Q: The target is a nuclear transport factor 2 family protein from Paraglaciecola.

Target sequence: MNSTHTIEQVMVVLESYFDGLYHADSNILAPLFHSDARYVNTVAGDYMNYSMSEYLSTVKERKSPASLAQSRCDNVISIEIDGESMCFAKLSMMMLGREYLDYLTLIFSDGRWQIVSKVFSYKAIKGGL

Starting minibinder: MAERVRAIVSIFVMVGRRFYNVNRQVVPVDFVSPDRGSVRVVQPRVEFDVEDAFAIIRTPRGIRVYEVVEVDWESDDVATLRIRRERR

The two are predicted to dock like this:
């Protein structure tokens, strides 16, 4: 097992994550997350620390960037891999007038890479309202 | 057999345990086989060890990671990358 195979597995998860967010599709997102995962919004005045069921409920209720015909803008900034058990990924994306910075921690569990922590911040895009 | 596929190509450079995305663009990839090919990219000319560079290529068929084995600079910001992936 080499690092290119592991990167490939992680990238499949991260690209699915971007797809799930762009479409606001909880069916795409749910299997990417470990059942014990935490969702944490760090923005002052908007702090959230949600379970997976709470997070997925919010996804079901939001308008998707796709439904508003927004251009897709997402990127993997960096991935740090520790052997075959732990990975840290920094992601950026622009959706619904905000620029997000997502810090994801993934673990290898039950034969697949799963997100156990989503901690993020955002700021408004100037001119994006 | 040779095939030209339009793909999302992300170039990563490894530093220690961390992979940094230095380029992401939609370009044609010229495959000599499923495991070998080349891609012409627009990126700032940088000195990097090809052993530390990878191409992550997303096509309709899936996502595959290739090692960058050679970099041929055409100008200060255009390069042709030769890519390879070991079979499993």
């Amino acid at each position: 097992m080499n690092s290119t195979h592991t990167i490939e597995q992680v990238m499949v998860v991260l690209e699915s994550y971007f797809d799930g967010l762009y479409h606001a599709d909880s069916n795409i997102l749910a299997p990417l997350f470990h059942s014990d995962a935490r969702y944490v919004n760090t923005v002052a005045g908007d702090y959230m620390n949600y379970s997976m069921s709470e997070y997925l409920s919010t996804v079901k209720e939001r308008k998707s960037p796709a439904s508003l015909a927004q251009s897709r803008c997402d990127n993997v900034i960096s991935i740090e891999i520790d052997g075959e058990s732990m990975c840290f990924a920094k992601l950026s994306m622009m959706m619904l007038g905000r620029e997000y910075l997502d810090y994801l921690t993934l673990i290898f569990s039950d034969g697949r890479w799963q997100i156990v922590s989503k901690v993020f911040s955002y700021k408004a895009i100037k001119g994006g309202l | 057999m040779a095939e030209r596929v339009r793909a999302i190509v992300s170039i990563f450079v490894m530093v220690g345990r961390r992979f940094y995305n230095v380029n992401r663009q939609v370009v044609p990839v010229d495959f000599v086989s499923p495991d070998r090919g080349s891609v012409r990219v627009v990126q700032p000319r940088v000195e990097f060890d090809v052993e530390d560079a990878f191409a992550i290529i997303r096509t309709p068929r899936g996502i595959r990671v290739y090692e960058v084995v050679e970099v041929d600079w055409e100008s200060d910001d255009v390069a042709t990358l030769r890519i390879r992936r070991e079979r499993r």

A: The structures and binding outcomes here are all computed, with no affinity measurements behind them.

Q: The first mutant combines F19E and R58H. Binder F19, in strand 2, rests against target I7 and I81, while R58, in strand 4, forms salt bridges with target E15 and D19. Any binding benefit?

A: None, the pair is a predicted liability. E19 keeps the backbone hydrogen bond to target I79 but leaves I7 and I81, and H58 makes neither salt bridge. Placing a charge among isoleucines and losing charge pairs could both hurt. The starting design remains the incumbent, the best so far.

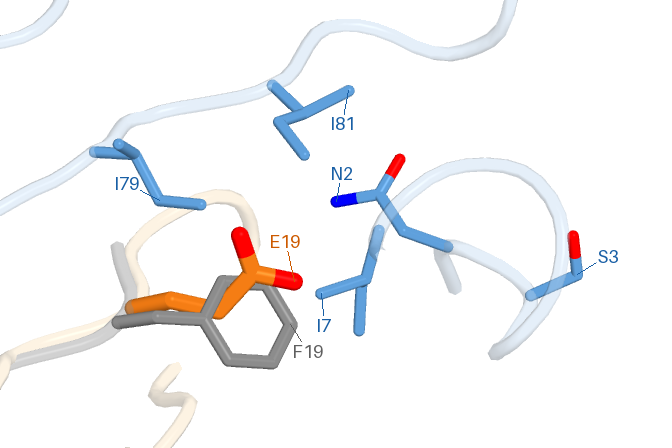
F19E near target I7, I79 and I81, with the old side chain gray, the new one orange and target residues blue. Here and below, any dashes link polar atoms that lie close in one sampled model; the text follows the consensus of the predictions, so the two can differ.

Q: Binder R18, in strand 2, touches target S78 and pairs with E80. Does binding drop with R18W?

A: No, it holds steady in the prediction. Tryptophan lies against E80 without the salt bridge or the S78 contact, suggesting that both are dispensable. The incumbent stays.

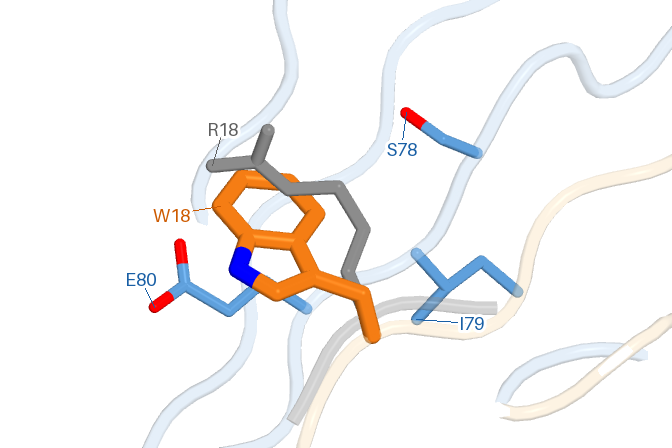
R18W beside target S78, I79 and E80.

Q: Q43E and E47R alter binder loop residues with no lasting target contact. How does this mutant compare?

A: It is predicted to bind about as the incumbent does, and is not kept. Neither new residue engages the target, which probably explains the indifference.

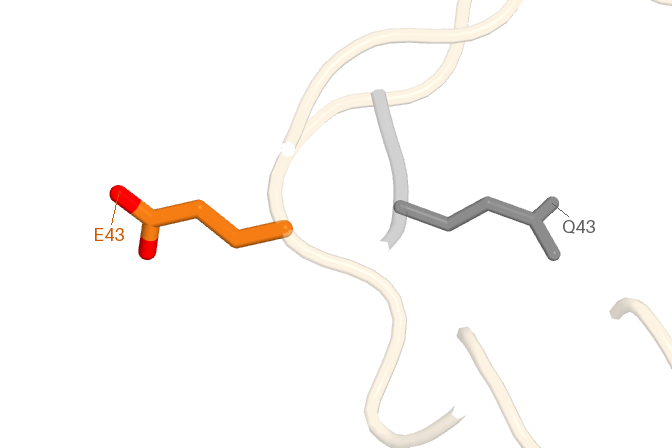
Q43E, with no target residue near enough to draw.

Q: Binder F12, in strand 1, touches target V76, and loop residue R88 touches target H5. Any benefit from F12Y with R88D?

A: No predicted benefit, no harm. Y12 retains V76 and adds target M11, while D88 lets go of H5. The changes may be minor or may cancel, and neither is carried forward.

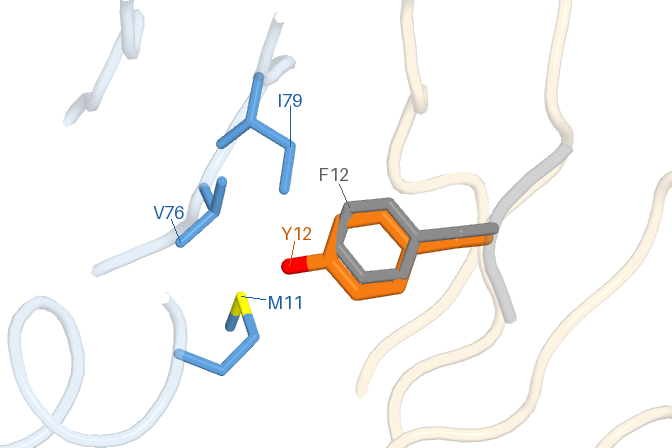
F12Y near target M11, V76 and I79.

Q: Binder M14, in strand 1, has no stable target contact. N21, in strand 2, hydrogen-bonds to target N75 and the backbones of V76 and I77. Does binding drop with M14R plus N21E?

A: No, predicted binding climbs. R14 grazes target S3. E21 keeps both backbone bonds and lies against N75 and V76, though the N75 hydrogen bond goes. A closer fit along this target strand may help, but neither replacement can take sole credit. Both enter the incumbent.

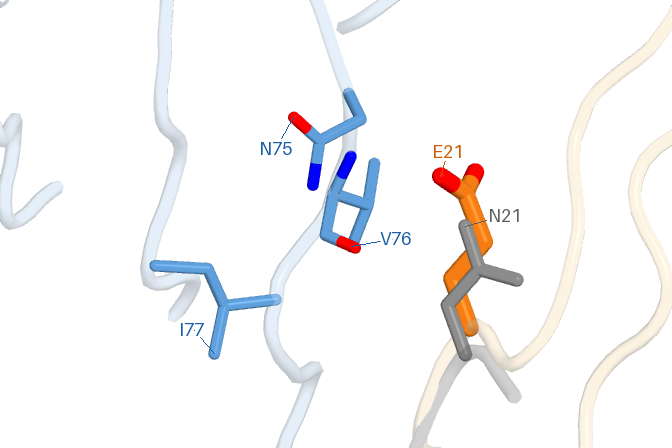
N21E alongside target N75, V76 and I77.

Q: R18H and R58P replace the binder arginines paired with target E80 and with E15 and D19, respectively. How does this mutant compare?

A: It is expected to bind more weakly than the incumbent and is dropped. H18 hydrogen-bonds to E80, but P58 loses its hold on the target. Since position 18 tolerates tryptophan, proline is the likelier cause: it removes the charge and suits strands poorly.

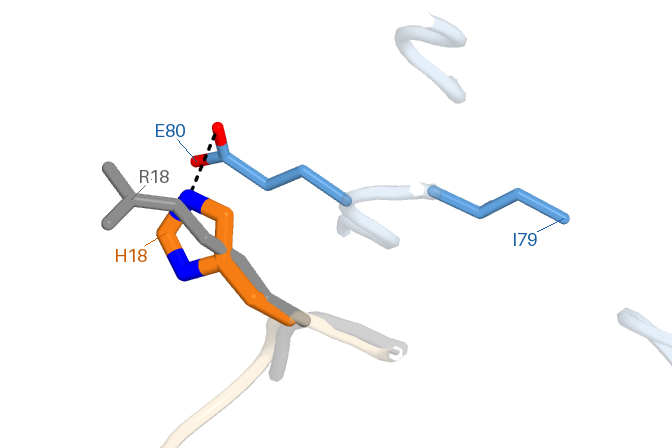
R18H beside target I79 and E80.

Q: Binder Y20, in strand 2, lies against target S78. Any benefit from Y20I?

A: None, it is a computed liability. Isoleucine only brushes target I77 and S78, and neighboring binder E21 loses its hold on target V76. The broad ring probably covers this strand better than a branched side chain can. Y20 stays.

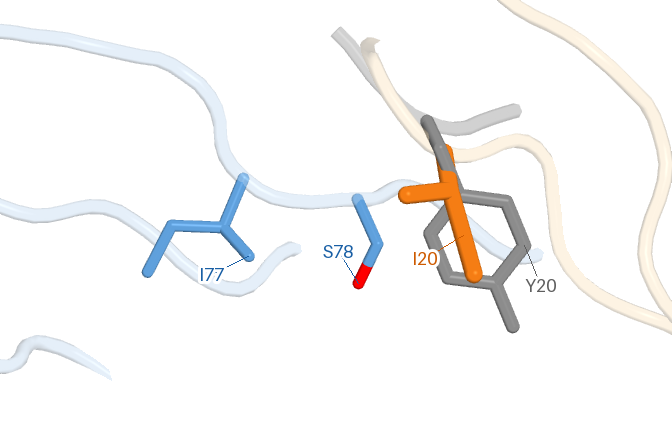
Y20I next to target I77 and S78.

Q: Binder V65, in strand 5, touches target T4, I7 and E8, with its backbone hydrogen-bonded to E8. Does binding drop with V65A?

A: No, it climbs in the prediction. Alanine keeps only the E8 interactions, but binder F54 now reaches target I7, and binder F12 reaches target I79. The smaller side chain may let its neighbors settle closer. V65A joins the incumbent.

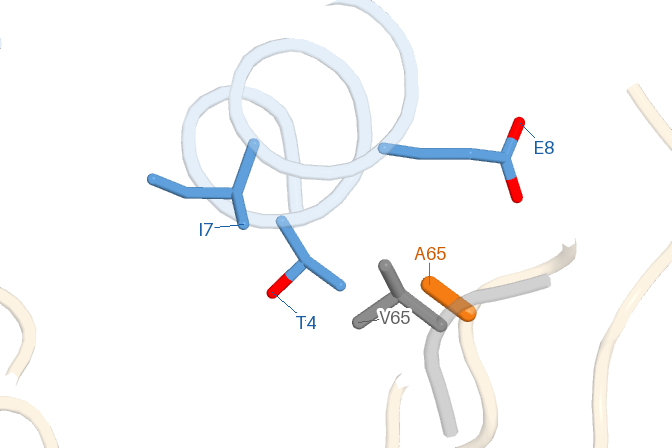
V65A facing target T4, I7 and E8.

Q: How does R58H compare on its own, replacing the binder arginine that bridges target E15 and D19?

A: It is modelled as binding more weakly than the incumbent. Histidine still touches E15, but both salt bridges vanish. Short and mostly uncharged, it seems a poor partner for this acidic stretch of helix, which could also account for the earlier F19E and R58H result. R58 stays.

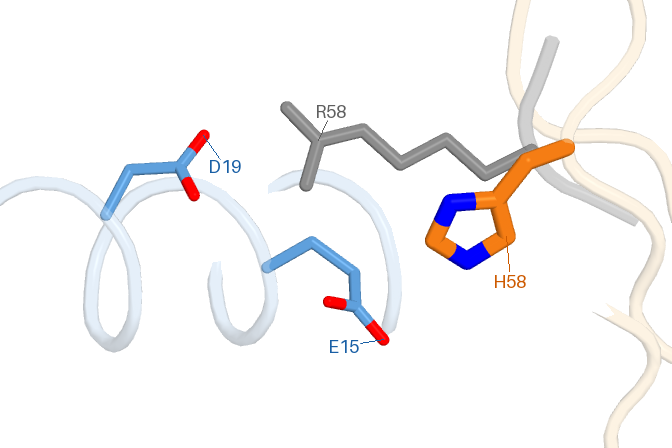
R58H near target E15 and D19.

Q: Binder F12 now touches target M11, V76 and I79, and R14 skims target S3. Any benefit from F12Y with R14H?

A: None, predicted binding suffers. Y12 loses I79, H14 loses S3, and binder R17 and E21 lose hydrogen bonds to the target backbone. F12Y appeared earlier in a neutral pair, which points toward R14H, but the surroundings have changed and the cause is uncertain. Neither is kept.

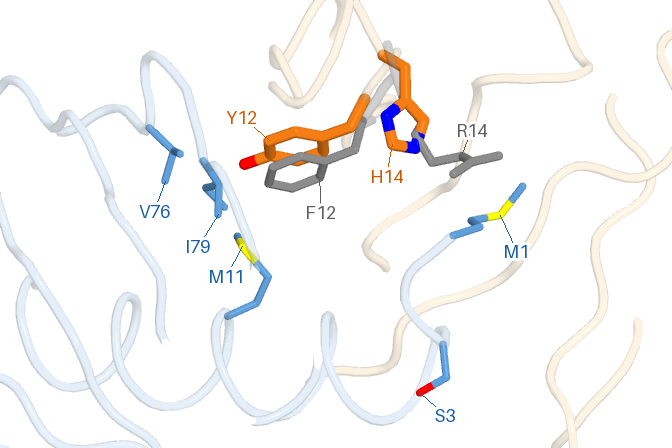
F12Y and R14H with target M1, S3, M11, V76 and I79.

Q: Binder F19 contacts target S3, I7 and I81, and E21 hydrogen-bonds to the target backbone at V76. Does binding drop with F19S plus E21N?

A: No, computed binding holds steady. Serine keeps only the backbone bond to target I79, while N21 bonds to target N75 and the I77 backbone. The ring may be unnecessary, or the replacements may offset each other. The incumbent stands.

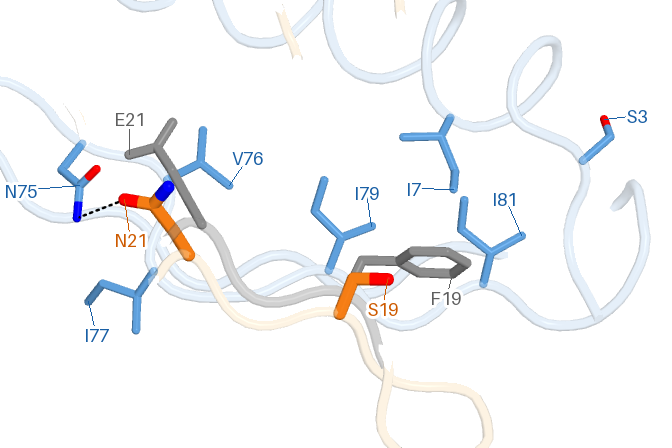
F19S and E21N with target S3, I7, N75, V76, I77, I79 and I81.

Q: F19V replaces that same binder ring, set against target S3, I7 and I81. How does it compare?

A: It is predicted to bind more tightly than the incumbent. Valine nestles against target I7 and I79 and keeps the I79 backbone bond, while binder E21 regains its backbone bond to target I77. A compact, strand-favoring hydrophobic residue may help the two strands pair. V19 is carried forward.

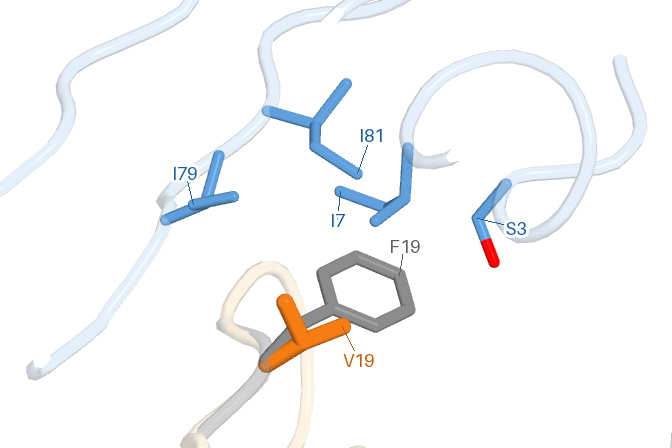
F19V among target S3, I7, I79 and I81.

Q: Binder I56, in strand 4, meets target I7, E8 and M11. Any benefit from I56V?

A: No benefit and no harm are predicted. Valine retains only M11, suggesting that the extra reach matters little. I56 stays.

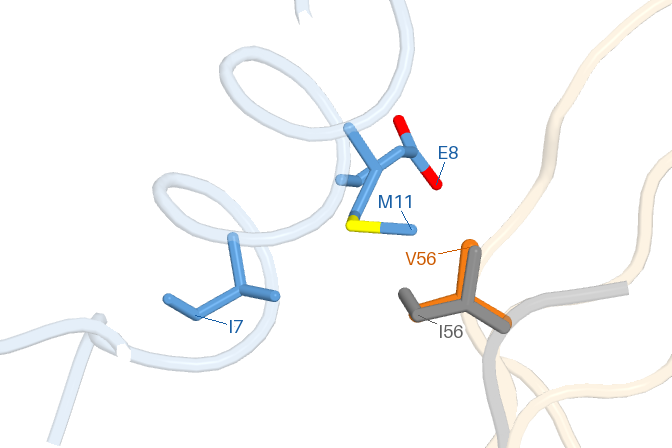
I56V facing target I7, E8 and M11.

Q: Binder I63, in strand 5, rests on target M11, V12 and E15. Does binding drop with I63V?

A: No, it is expected to hold steady. Valine touches the same residues, so the missing methyl group seems expendable. The incumbent keeps I63.

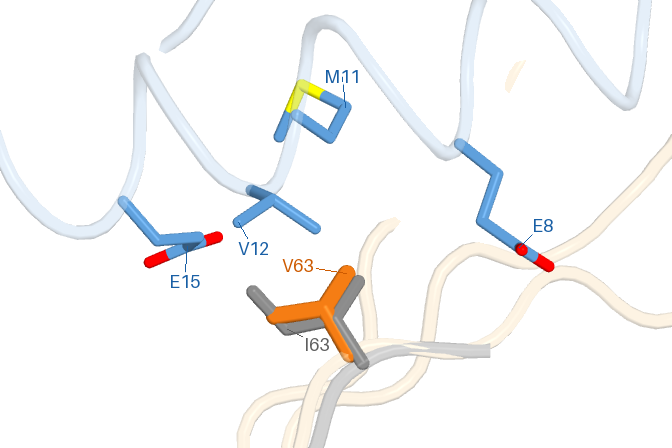
I63V near target E8, M11, V12 and E15.

Q: Binder R58 pairs with target E15 and D19, while V71, in strand 5, makes no persistent target contact. How does R58K with V71A compare?

A: Its modelled binding is about the incumbent's, so neither is adopted. Lysine preserves both salt bridges, and A71 stays off the interface. Position 58 appears to need a long, positive side chain rather than arginine specifically.

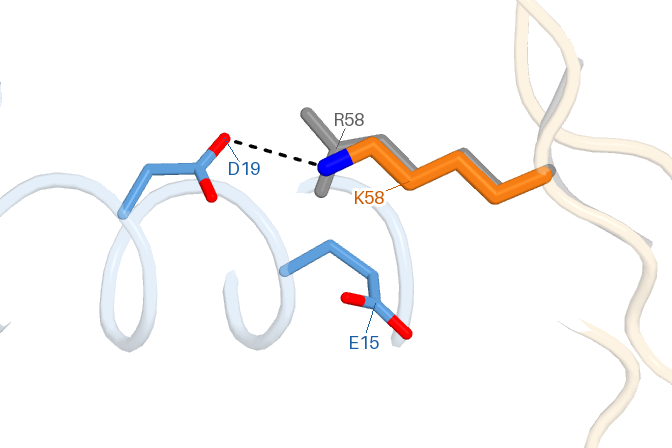
R58K beside target E15 and D19.

Q: Any benefit from R18K, where the binder arginine forms a salt bridge with target E80?

A: No predicted benefit, no harm. Lysine touches E80 without forming the bridge, echoing the tryptophan result. R18 stays.

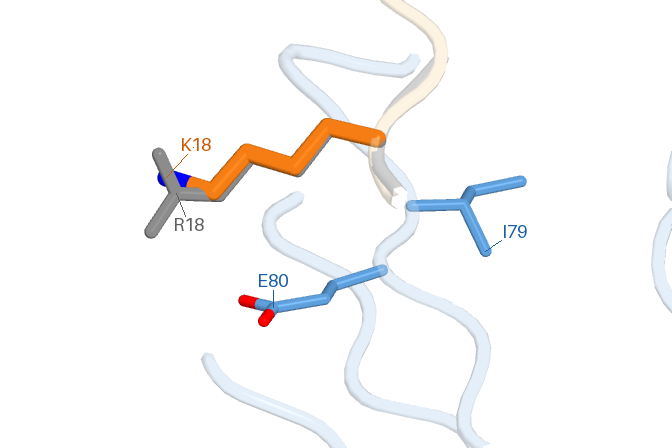
R18K near target I79 and E80.

Q: Does binding drop with R18T, replacing that same partner of target E80?

A: No, the prediction holds steady and the incumbent is unchanged. Threonine also touches E80, without a charge. The bridge may be spare because binder R17 pairs with E80 too.

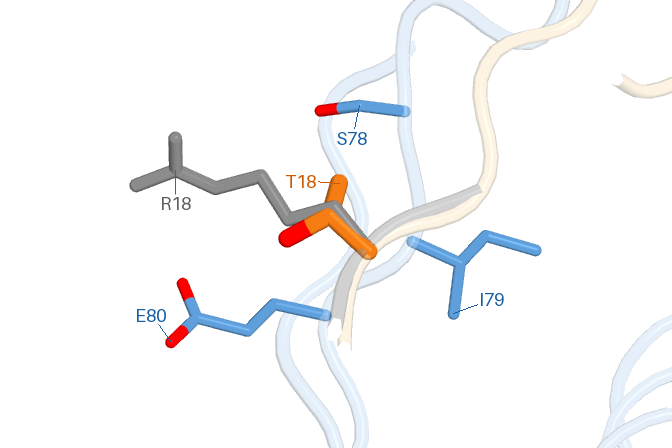
R18T alongside target S78, I79 and E80.

Q: Binder F54, in strand 4, sits against target T4 and I7. How does F54Y compare?

A: It is predicted to bind more weakly than the incumbent. Tyrosine keeps both contacts, but binder I56 slips off target E8, and binder R58 fits less closely against target E15. The hydroxyl may nudge the strand, though the contacts give no clear explanation. F54 stays.

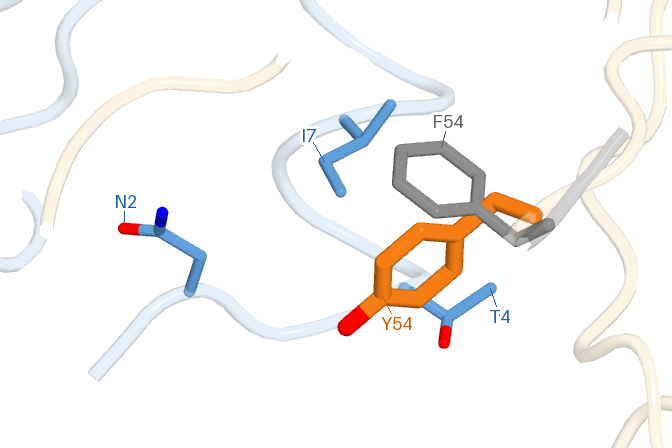
F54Y near target N2, T4 and I7.

Q: Which design is best overall?

A: The one carrying M14R, F19V, N21E and V65A. It is predicted to bind far better than the start, with a confidently modelled interface.

Final sequence: MAERVRAIVSIFVRVGRRVYEVNRQVVPVDFVSPDRGSVRVVQPRVEFDVEDAFAIIRTPRGIRAYEVVEVDWESDDVATLRIRRERR

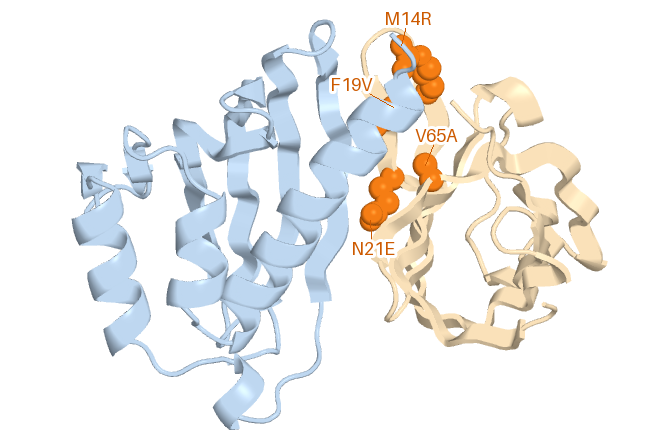
The final complex, with the target pale blue, the binder pale orange and side chains that differ from the start as orange spheres.

Q: What does this target want from a binder?

A: The predictions favor backbone pairing along target I77, I79 and I81, with compact, hydrophobic valine at binder position 19 and an aromatic ring at 20. Against the target helix, they favor alanine at binder 65, phenylalanine at 54, and isoleucine or valine at 56 and 63. Binder 58 should offer arginine or lysine to target E15 and D19. Binder R14 and E21 are supported as a pair, and position 18 is permissive.

Binder R17, R24 and R85 also meet target acidic residues, though their importance is untested. The predictions argue against histidine at 58, isoleucine at 20 and tyrosine at 54 and, less certainly because they come in pairs, proline at 58, glutamate at 19 and histidine at 14.